# Single-residue edits to a nanobody against a BppU N-terminal domain

The target is the BppU N-terminal domain-containing protein from Pseudomonadota, and the binder is a nanobody. Every structure and every effect described here is computed, the effects coming from a structure prediction model's own scoring of the interface; none has been measured.

Target sequence: MAVTVKSAENFSIDQGADFSRTLTVTTDGTTAYDISGLTLQAQMRKSYASTAATTFTCTIVSGTAGTYKLELTDVVTAALDGDTRYVYDVELILADSTIEKVHHGIITVNAEATKI

Starting nanobody: QVQLVESGGGLVQAGGSLRLSCAASGSISSFDAIGWYRQAPGKQRELVAVIFYSDLTDYADSVEGRSTISSDNAKNTVYLQLSSLKPEDTAVYYCNAVNRGHISTGEVYEYWGQGTQVTVSS

Structure prediction before any mutation:
């Protein structure tokens, strides 16, 4: 039986800009799950079946509050395909080494409007 | 081990409509994504529409505004409604279902149906 709930979160990434998004791991959608000392892994890809993936940097913000950040640098976001939708998911590795998927969704990558 | 069976294809006149069905041998709510691809003779297979576990949907530009993907979990079936059909929609339409395994293992479980022919005549 899973100890966290998998939440759907959609967001946009602007091509060529730093990206950061804070998310919360919960047990039921509202009750924070303590993620102190645990590992999060996250990737985005054009489809779930695609072998090509972009890996997020995951950083715990407050372990007891269940909060963490997903981050990409501007160099990484510049390499994404603009005006394209990607899928992503986030995995939490629990203390007993079981893996739970905590977030998923669609990412829209907005193309750069200005080209220099 | 999952089987996907498409139905609802056939011959239709331009401007007409069809509803394609993809019946799964197991629960469709267990997949991360279920969708429809199509392949015309001499062309690469292309995405038509996909529905995600969270009921989010996405469509290829070529069918946006004239297609709807939906699911019926009780029947383990995903539907693709196509309207305003054009001769260029002629293709074999394939159902696809995907589970993404763990990031650390890189595993993906992908299933395809046998395809159903859609032919649009003028």
């Amino acid at each position: 039986m899973a100890v966290t709930v998998k939440s759907a979160e959609n967001f946009s990434i602007d091509q060529g800009a730093d990206f950061s998004r804070t998310l919360t791991v919960t047990t039921d959608g509202t009750t924070a799950y303590d993620i102190s000392g645990l590992t999060l892994q996250a990737q985005m890809r054009k489809s779930y079946a695609s072998t090509a993936a972009t890996t997020f940097t995951c950083t715990i913000v407050s372990g007891t509050a269940g909060t963490y950040k997903l981050e990409l640098t501007d160099v990484v976001t510049a390499a994404l395909d603009g005006d394209t939708r990607y899928v992503y998911d986030v995995e939490l590795i629990l203390a007993d080494s079981t893996i739970e998927k905590v977030h998923h969704g669609i990412i829209t990558v907005n193309a750069e409007a200005t080209k220099i | 081990q999952v089987q996907l069976v498409e139905s609802g294809g056939g011959l239709v006149q331009a401007g007409g409509s069809l509803r394609l069905s993809c019946a799964a041998s197991g629960s469709i709510s267990s997949f991360d994504a279920i969708g429809w691809y199509r392949q015309a003779p001499g062309k690469q297979r292309e995405l038509v529409a996909v529905i995600f576990y969270s009921d989010l949907t996405d469509y290829a530009d070529s069918v946006e505004g004239r297609s709807t993907i939906s699911s019926d979990n009780a029947k383990n079936t995903v539907y693709l409604q196509l309207s305003s059909l054009k001769p260029e929609d002629t293709a074999v339409y394939y159902c696809n279902a995907v589970n993404r395994g763990h990031i650390s293992t890189g595993e993906v479980y992908e299933y395809w149906g046998q395809g159903t022919q859609v032919t649009v005549s003028s």

## Arg100Ser

The first candidate carries Arg100Ser, in CDR3 of the binder. Computed binding goes down sharply, and the starting design remains the incumbent. Arg100 packs on the target's Arg45 and Tyr48, its side chain hydrogen-bonds to the backbone of Tyr48 and Ser50, and its own backbone bonds to Lys101. With serine, the model no longer settles on a way of docking the nanobody. Serine is probably too short to replace these contacts.

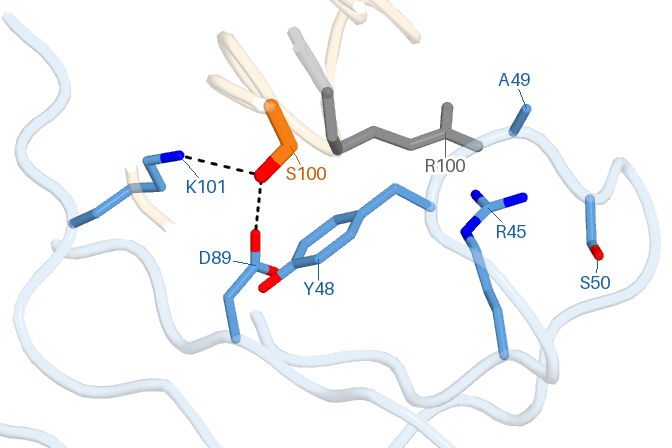
Close-up of Arg100Ser, with the old side chain in gray, the new one in orange and target residues, including Arg45, Tyr48 and Ser50, in blue. Each close-up shows one of several predicted models, with close polar atoms joined by dashes; the text follows the consensus of the predictions, so the two can differ.

## Arg100Val

Arg100Val, tried on the same incumbent, is strongly disfavored by the calculation. The arginine's packing and hydrogen bonds are again replaced by no dependable placement. Valine is compact and nonpolar, so it cannot make the side-chain hydrogen bonds to the Tyr48 and Ser50 backbone, which likely contributes to the loss.

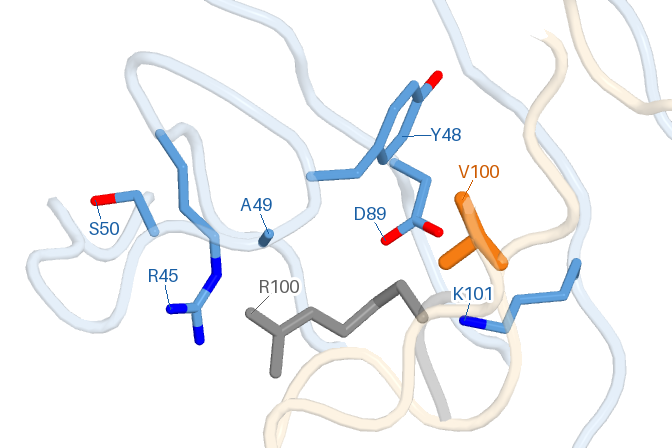
Close-up of Arg100Val, with target residues Arg45, Tyr48 and Ser50 among those drawn.

## Arg100Gln

This candidate has Arg100Gln, and the predicted effect is strongly negative. Glutamine can hydrogen-bond, yet the model finds no pose it trusts. Polarity alone therefore seems insufficient here; glutamine is shorter than arginine and lacks its positive charge. The incumbent is unchanged.

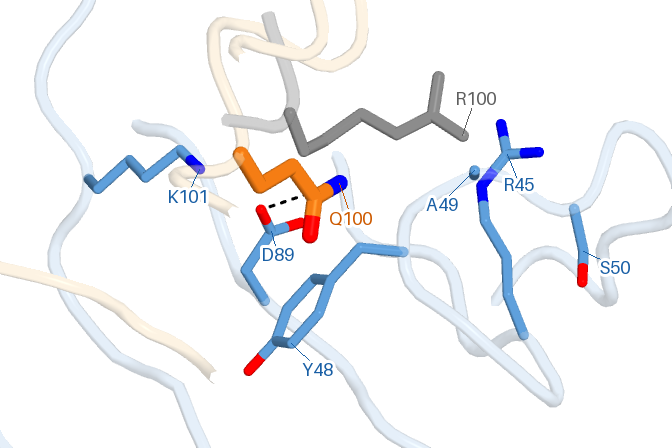
Close-up of Arg100Gln, with target residues Arg45, Tyr48 and Ser50 among those drawn.

## Ile103Tyr

Further along CDR3, Ile103Tyr is predicted to be harmless: computed binding is about level, so the edit is not carried forward. Ile103 packs on Gln41, Ala42, Gln43 and Glu91 in the target's strands, and its backbone hydrogen-bonds to Glu91. Tyr103 keeps all of this and adds contact with Asp89, plus side-chain hydrogen bonds to Asp89 and to the backbone of Gln43 and Asp89. Meanwhile, the binder's Leu56 gives up Asn10 and Ile106 and gains Ala8. The new polar contacts may be offset by that shift.

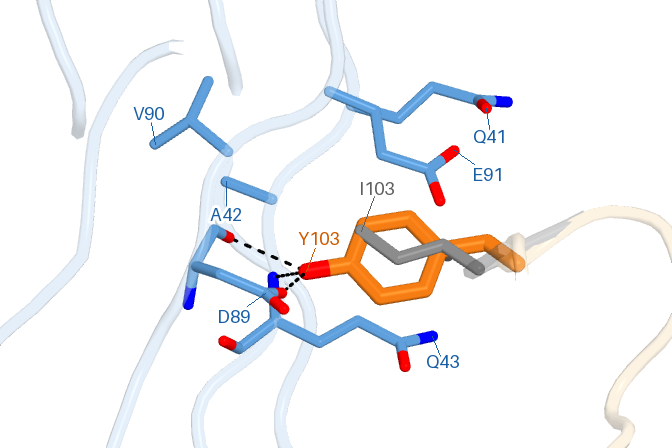
Close-up of Ile103Tyr, with target residues Gln41, Gln43, Asp89 and Glu91 among those drawn.

## His102Trp

With His102Trp in CDR3, computed binding falls steeply. His102 packs on Ile99, a strand residue of the target. Tryptophan could in principle make greasy contact with isoleucine, but the prediction gives it no reliable position. Its much larger bulk may not fit here.

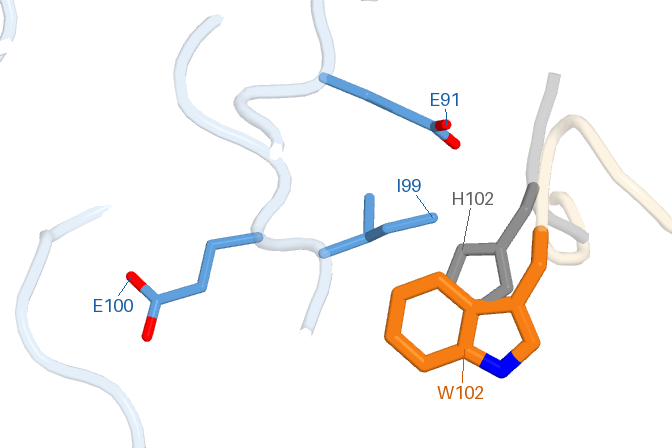
Close-up of His102Trp, with target residues Glu91, Ile99 and Glu100 drawn.

## Arg100Met

The next edit is Arg100Met, and the calculation disfavors it by a wide margin. Methionine is long and flexible, but uncharged and unable to replace arginine's side-chain hydrogen bonds to the target backbone. Once more the predicted docking is unsettled, which suggests that length without polarity does not serve this position.

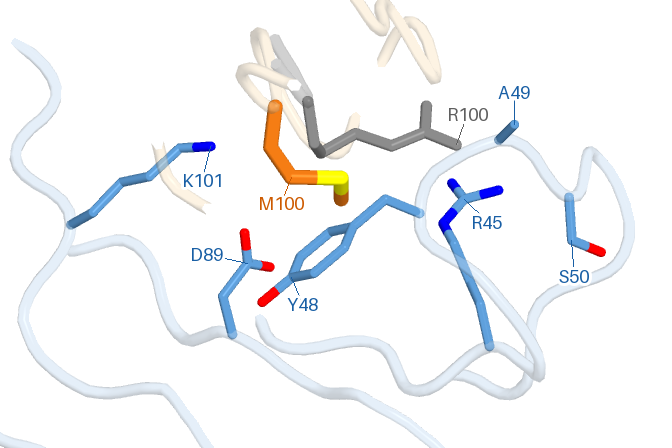
Close-up of Arg100Met, with target residues Arg45, Tyr48 and Ser50 among those drawn.

## Asp58Gly

Asp58Gly, in CDR2, is predicted to be harmful, and the incumbent stays. Asp58 packs on the target's Arg85 and forms a salt bridge with it. Glycine has no side chain and so can do neither, and the model loses confidence in the complex. The missing negative charge is the likely reason.

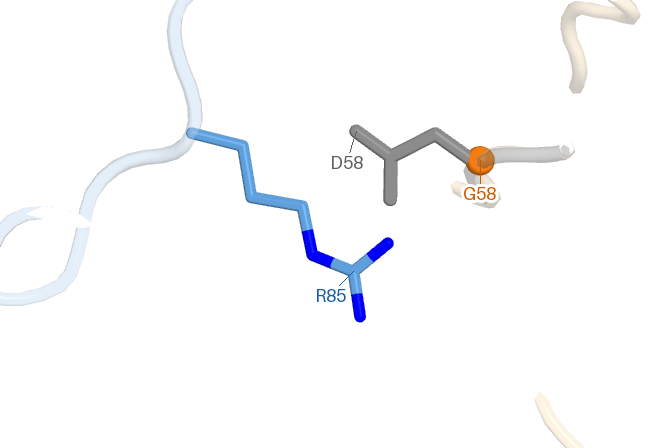
Close-up of Asp58Gly, the variant laid onto the earlier design's pose, with target residue Arg85 drawn.

## Arg100Gly

Here the candidate carries Arg100Gly, and computed binding goes down plainly. Glycine removes the whole side chain, and with it the packing on Arg45 and Tyr48 and the side-chain hydrogen bonds to the loop backbone. No trustworthy pose remains, as might be expected when so many contacts depend on one side chain.

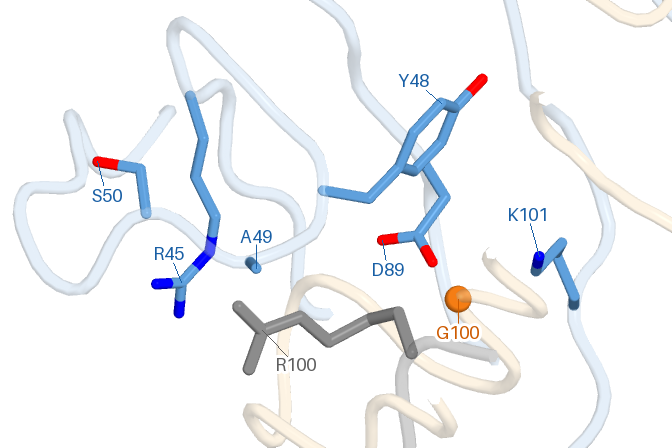
Close-up of Arg100Gly, with target residues Arg45, Tyr48 and Ser50 among those drawn.

## Arg100Leu

For Arg100Leu, the predicted effect is negative, again by a plain margin. Leucine offers nonpolar bulk but neither charge nor hydrogen bonds, and the interface is not predicted with confidence. Greasy packing on Tyr48 is apparently no substitute for what arginine does.

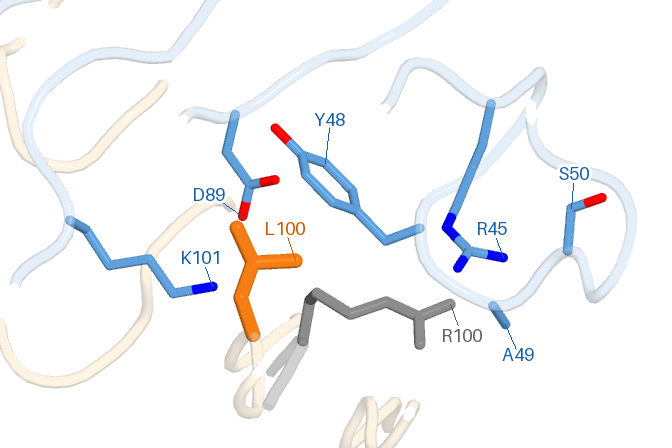
Close-up of Arg100Leu, with target residues Arg45, Tyr48 and Ser50 among those drawn.

## Phe52Thr

In CDR2, Phe52Thr is disfavored by the calculation. Phe52 packs on the target's Tyr48, Val87 and Ile106, a largely nonpolar patch. Threonine is small and has no aromatic ring, so it probably fills this patch poorly; the model does not commit to a pose. The incumbent is still the starting design.

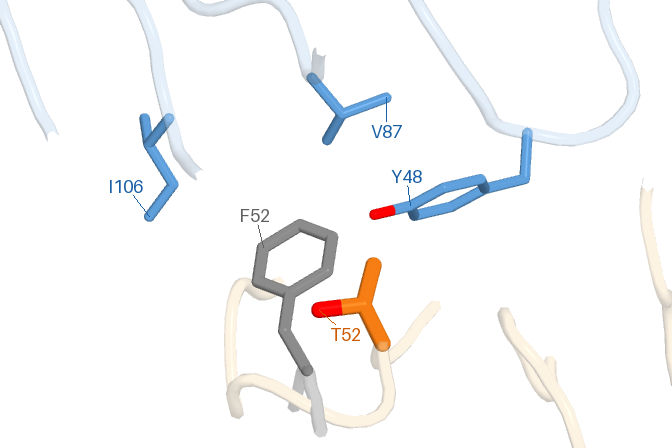
Close-up of Phe52Thr, with target residues Tyr48, Val87 and Ile106 drawn.

## Phe52Tyr

Phe52Tyr, at the same position, is predicted to be helpful, and this candidate becomes the incumbent. Tyr52 packs on the same three target residues, Tyr48, Val87 and Ile106, while the binder's Ala33 loses its contact with Tyr48. The ring is kept and a hydroxyl added, but no new hydrogen bond appears, so the contacts leave the gain unexplained.

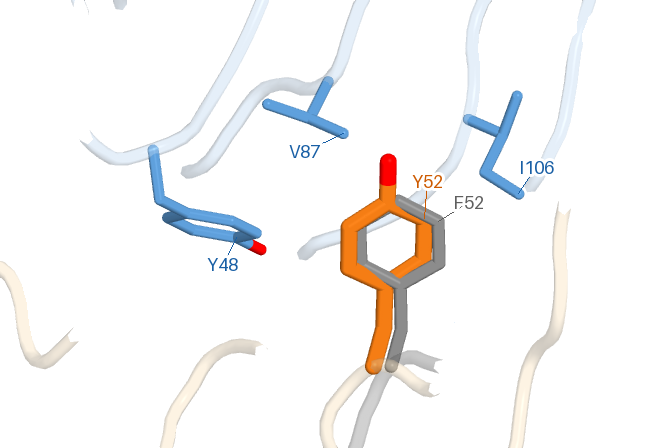
Close-up of Phe52Tyr, with target residues Tyr48, Val87 and Ile106 drawn.

## Asp58Arg

On the Tyr52 background, Asp58Arg sends computed binding down by a large amount. The salt bridge from Asp58 to the target's Arg85 disappears, and Arg58 makes only glancing contact with Lys46 and Arg85. The neighboring Tyr59 also loses its backbone hydrogen bond to Arg85. Placing a positive charge beside two others is the probable fault.

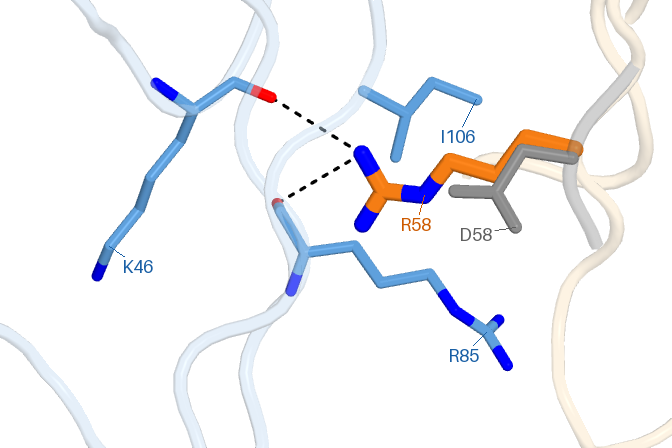
Close-up of Asp58Arg, with target residues Lys46, Arg85 and Ile106 drawn.

## Arg100Gly with Tyr52

Arg100Gly returns, now beside Tyr52, and is strongly disfavored by the calculation. In this incumbent Arg100 packs on Arg45, with the same hydrogen bonds as before. Gly100 merely grazes Tyr48, and the binder's Asp32 loses its salt bridge with Lys6. Losing the arginine side chain again looks costly.

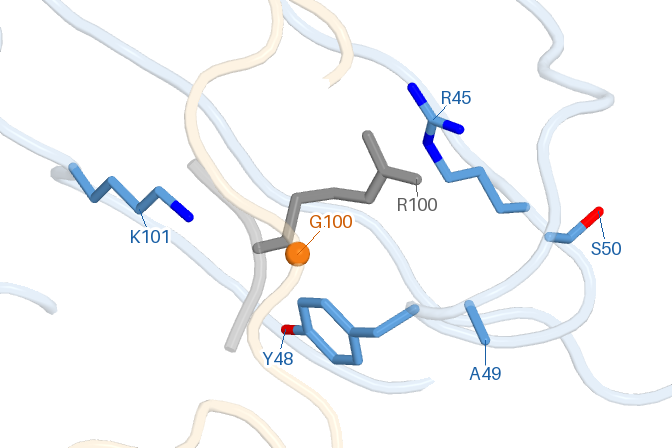
Close-up of Arg100Gly on the Tyr52 background, with target residues Arg45, Tyr48, Ser50 and Lys101 among those drawn.

## Ser54Ile

Ser54Ile, in CDR2, is favored by the calculation and joins Phe52Tyr in the incumbent. Ser54 hydrogen-bonds to the target's His104, whereas Ile54 has no lasting contact of its own. Nearby, Tyr53 gains packing on Tyr48 and a hydrogen bond to Asp89, and Leu56 gains His104. Asp32 loses its salt bridge with Lys6, and Arg100 its backbone bond to Lys101. The benefit may thus be indirect, through the neighbors.

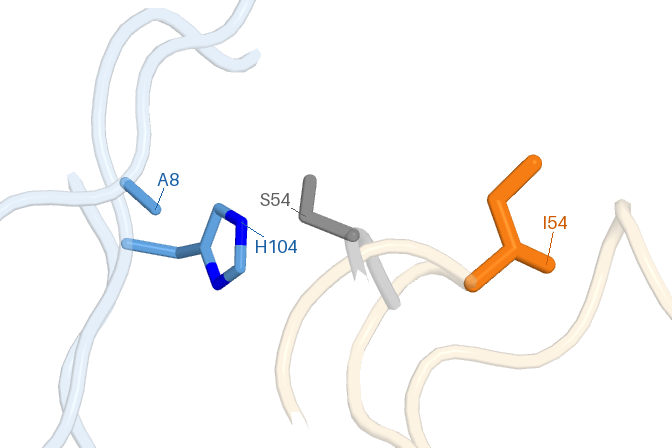
Close-up of Ser54Ile, with target residues Ala8 and His104 drawn.

## Tyr53Trp

Next to that edit, Tyr53Trp has a strongly negative predicted effect. Tyr53 packs on Lys6, Tyr48 and His104 and hydrogen-bonds to Asp89. Trp53 still packs on Tyr48 and His104, hydrogen-bonds to both, and reaches Gly105 and Ile106, but it loses Lys6 and Asp89. Leu56 is displaced from His104 and Gly105, and Asp58 from Ile106. The larger ring system probably crowds its neighbors.

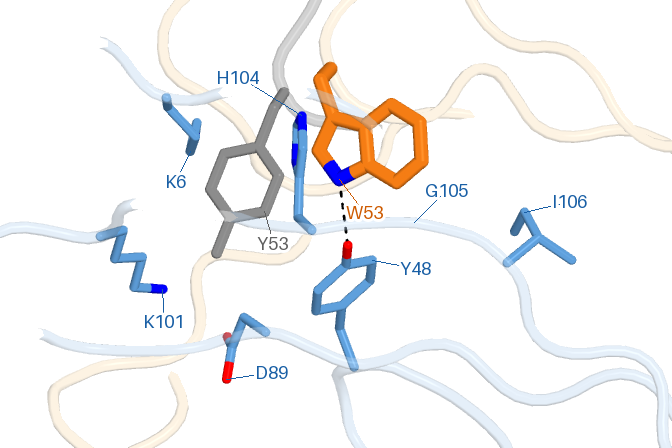
Close-up of Tyr53Trp, with target residues Lys6, Tyr48, Asp89 and His104 among those drawn.

## Asp32Ser

Asp32Ser lies in CDR1, and computed binding goes up, so the edit is carried forward with Tyr52 and Ile54. In the incumbent, Asp32 packs on Tyr48 but no longer has a salt bridge; Ser32 keeps the packing. The binder's Asp61 loses a salt bridge with Arg85. Removing an unpaired charge may outweigh that loss.

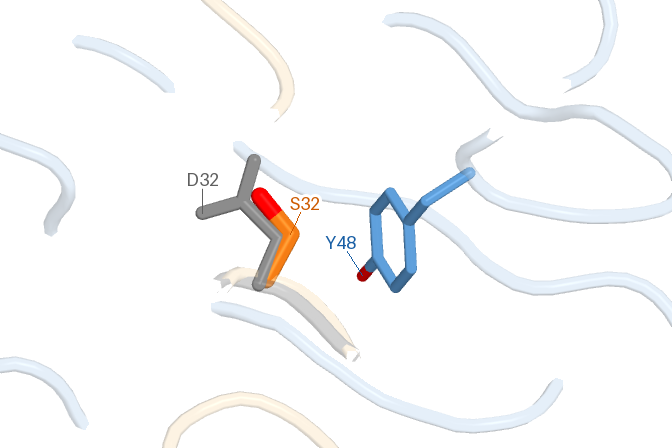
Close-up of Asp32Ser, with target residue Tyr48 drawn.

## Val98Leu

Val98Leu, in CDR3, is predicted to be very harmful. Both side chains pack on the target's Tyr48 and Ala49, so the contacts do not account for the drop. Leucine's extra size may be poorly tolerated at this spot.

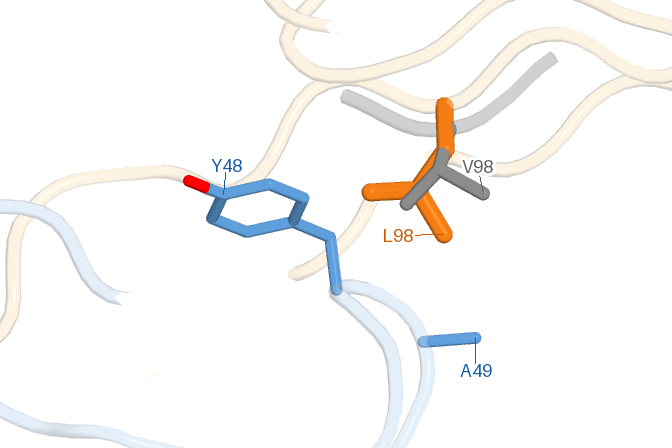
Close-up of Val98Leu, with target residues Tyr48 and Ala49 drawn.

## Tyr53Ile

With Tyr53Ile, computed binding drops heavily. Tyr53 packs on Lys6, Tyr48, Asp89 and His104 and hydrogen-bonds to Asp89; Ile53 only brushes Lys6, Tyr48 and His104. Ile54 picks up His104 and Gly105, but Leu56 loses both, and Asp55 loses its hydrogen bond to His104. Isoleucine has neither the ring nor the hydroxyl of tyrosine, which fits the decline.

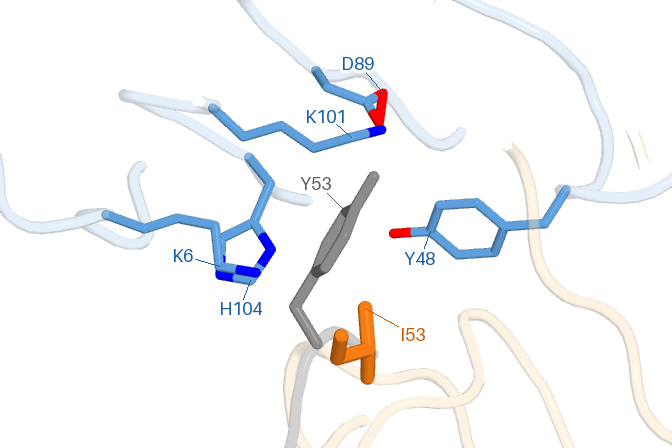
Close-up of Tyr53Ile, with target residues Lys6, Tyr48, Asp89 and His104 among those drawn.

## Leu56Glu

Leu56Glu, also in CDR2, is disfavored by a large margin. Leu56 packs on His104, Gly105 and Ile106, while Glu56 has only faint contact with Ala8, Asn10 and His104. A charged side chain is likely a poor match for a site that leucine fills by nonpolar packing.

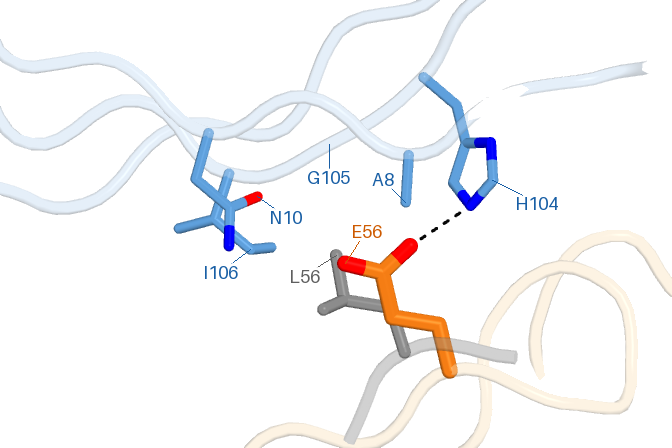
Close-up of Leu56Glu, with target residues Asn10, His104, Gly105 and Ile106 among those drawn.

## The resulting design

The overall best is the incumbent carrying Asp32Ser + Phe52Tyr + Ser54Ile, predicted to bind far better than the starting design.

Final nanobody: QVQLVESGGGLVQAGGSLRLSCAASGSISSFSAIGWYRQAPGKQRELVAVIYYIDLTDYADSVEGRSTISSDNAKNTVYLQLSSLKPEDTAVYYCNAVNRGHISTGEVYEYWGQGTQVTVSS

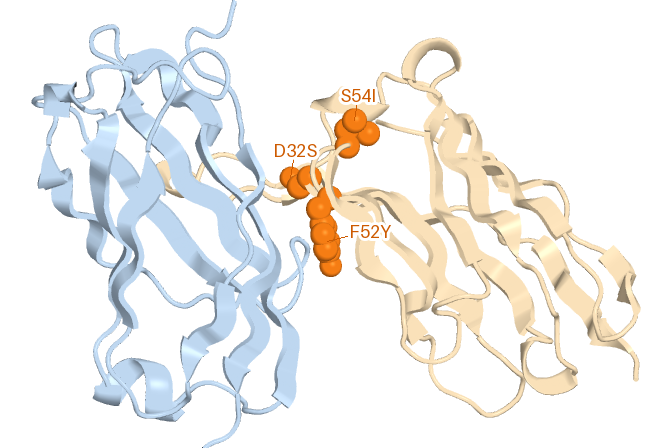
The whole final complex, with the target in pale blue, the binder in pale orange and the side chains that differ from the start as orange spheres.

## What this target wants from a binder

The predictions favor arginine at position 100 above all. Serine, valine, glutamine, methionine, leucine and glycine all lower computed binding, so neither polarity nor nonpolar bulk alone replaces it, even though the target's Arg45 lies close by.

In CDR2, they favor an aromatic residue at 52, with tyrosine ahead of phenylalanine, against Tyr48, Val87 and Ile106. Tyrosine suits position 53, where neither a larger ring system nor an aliphatic side chain serves. Leucine at 56 supplies nonpolar packing, and a negative charge there is best avoided. Position 58 calls for aspartate facing Arg85; a positive charge is especially unfavorable. Isoleucine at 54 helps, though perhaps only through its neighbors.

Elsewhere, serine is preferred to aspartate at 32, at least once Tyr52 and Ile54 are present. Valine at 98 and histidine at 102 are better left alone than enlarged to leucine and tryptophan, respectively. Position 103 is more forgiving, accepting isoleucine or tyrosine against the strands.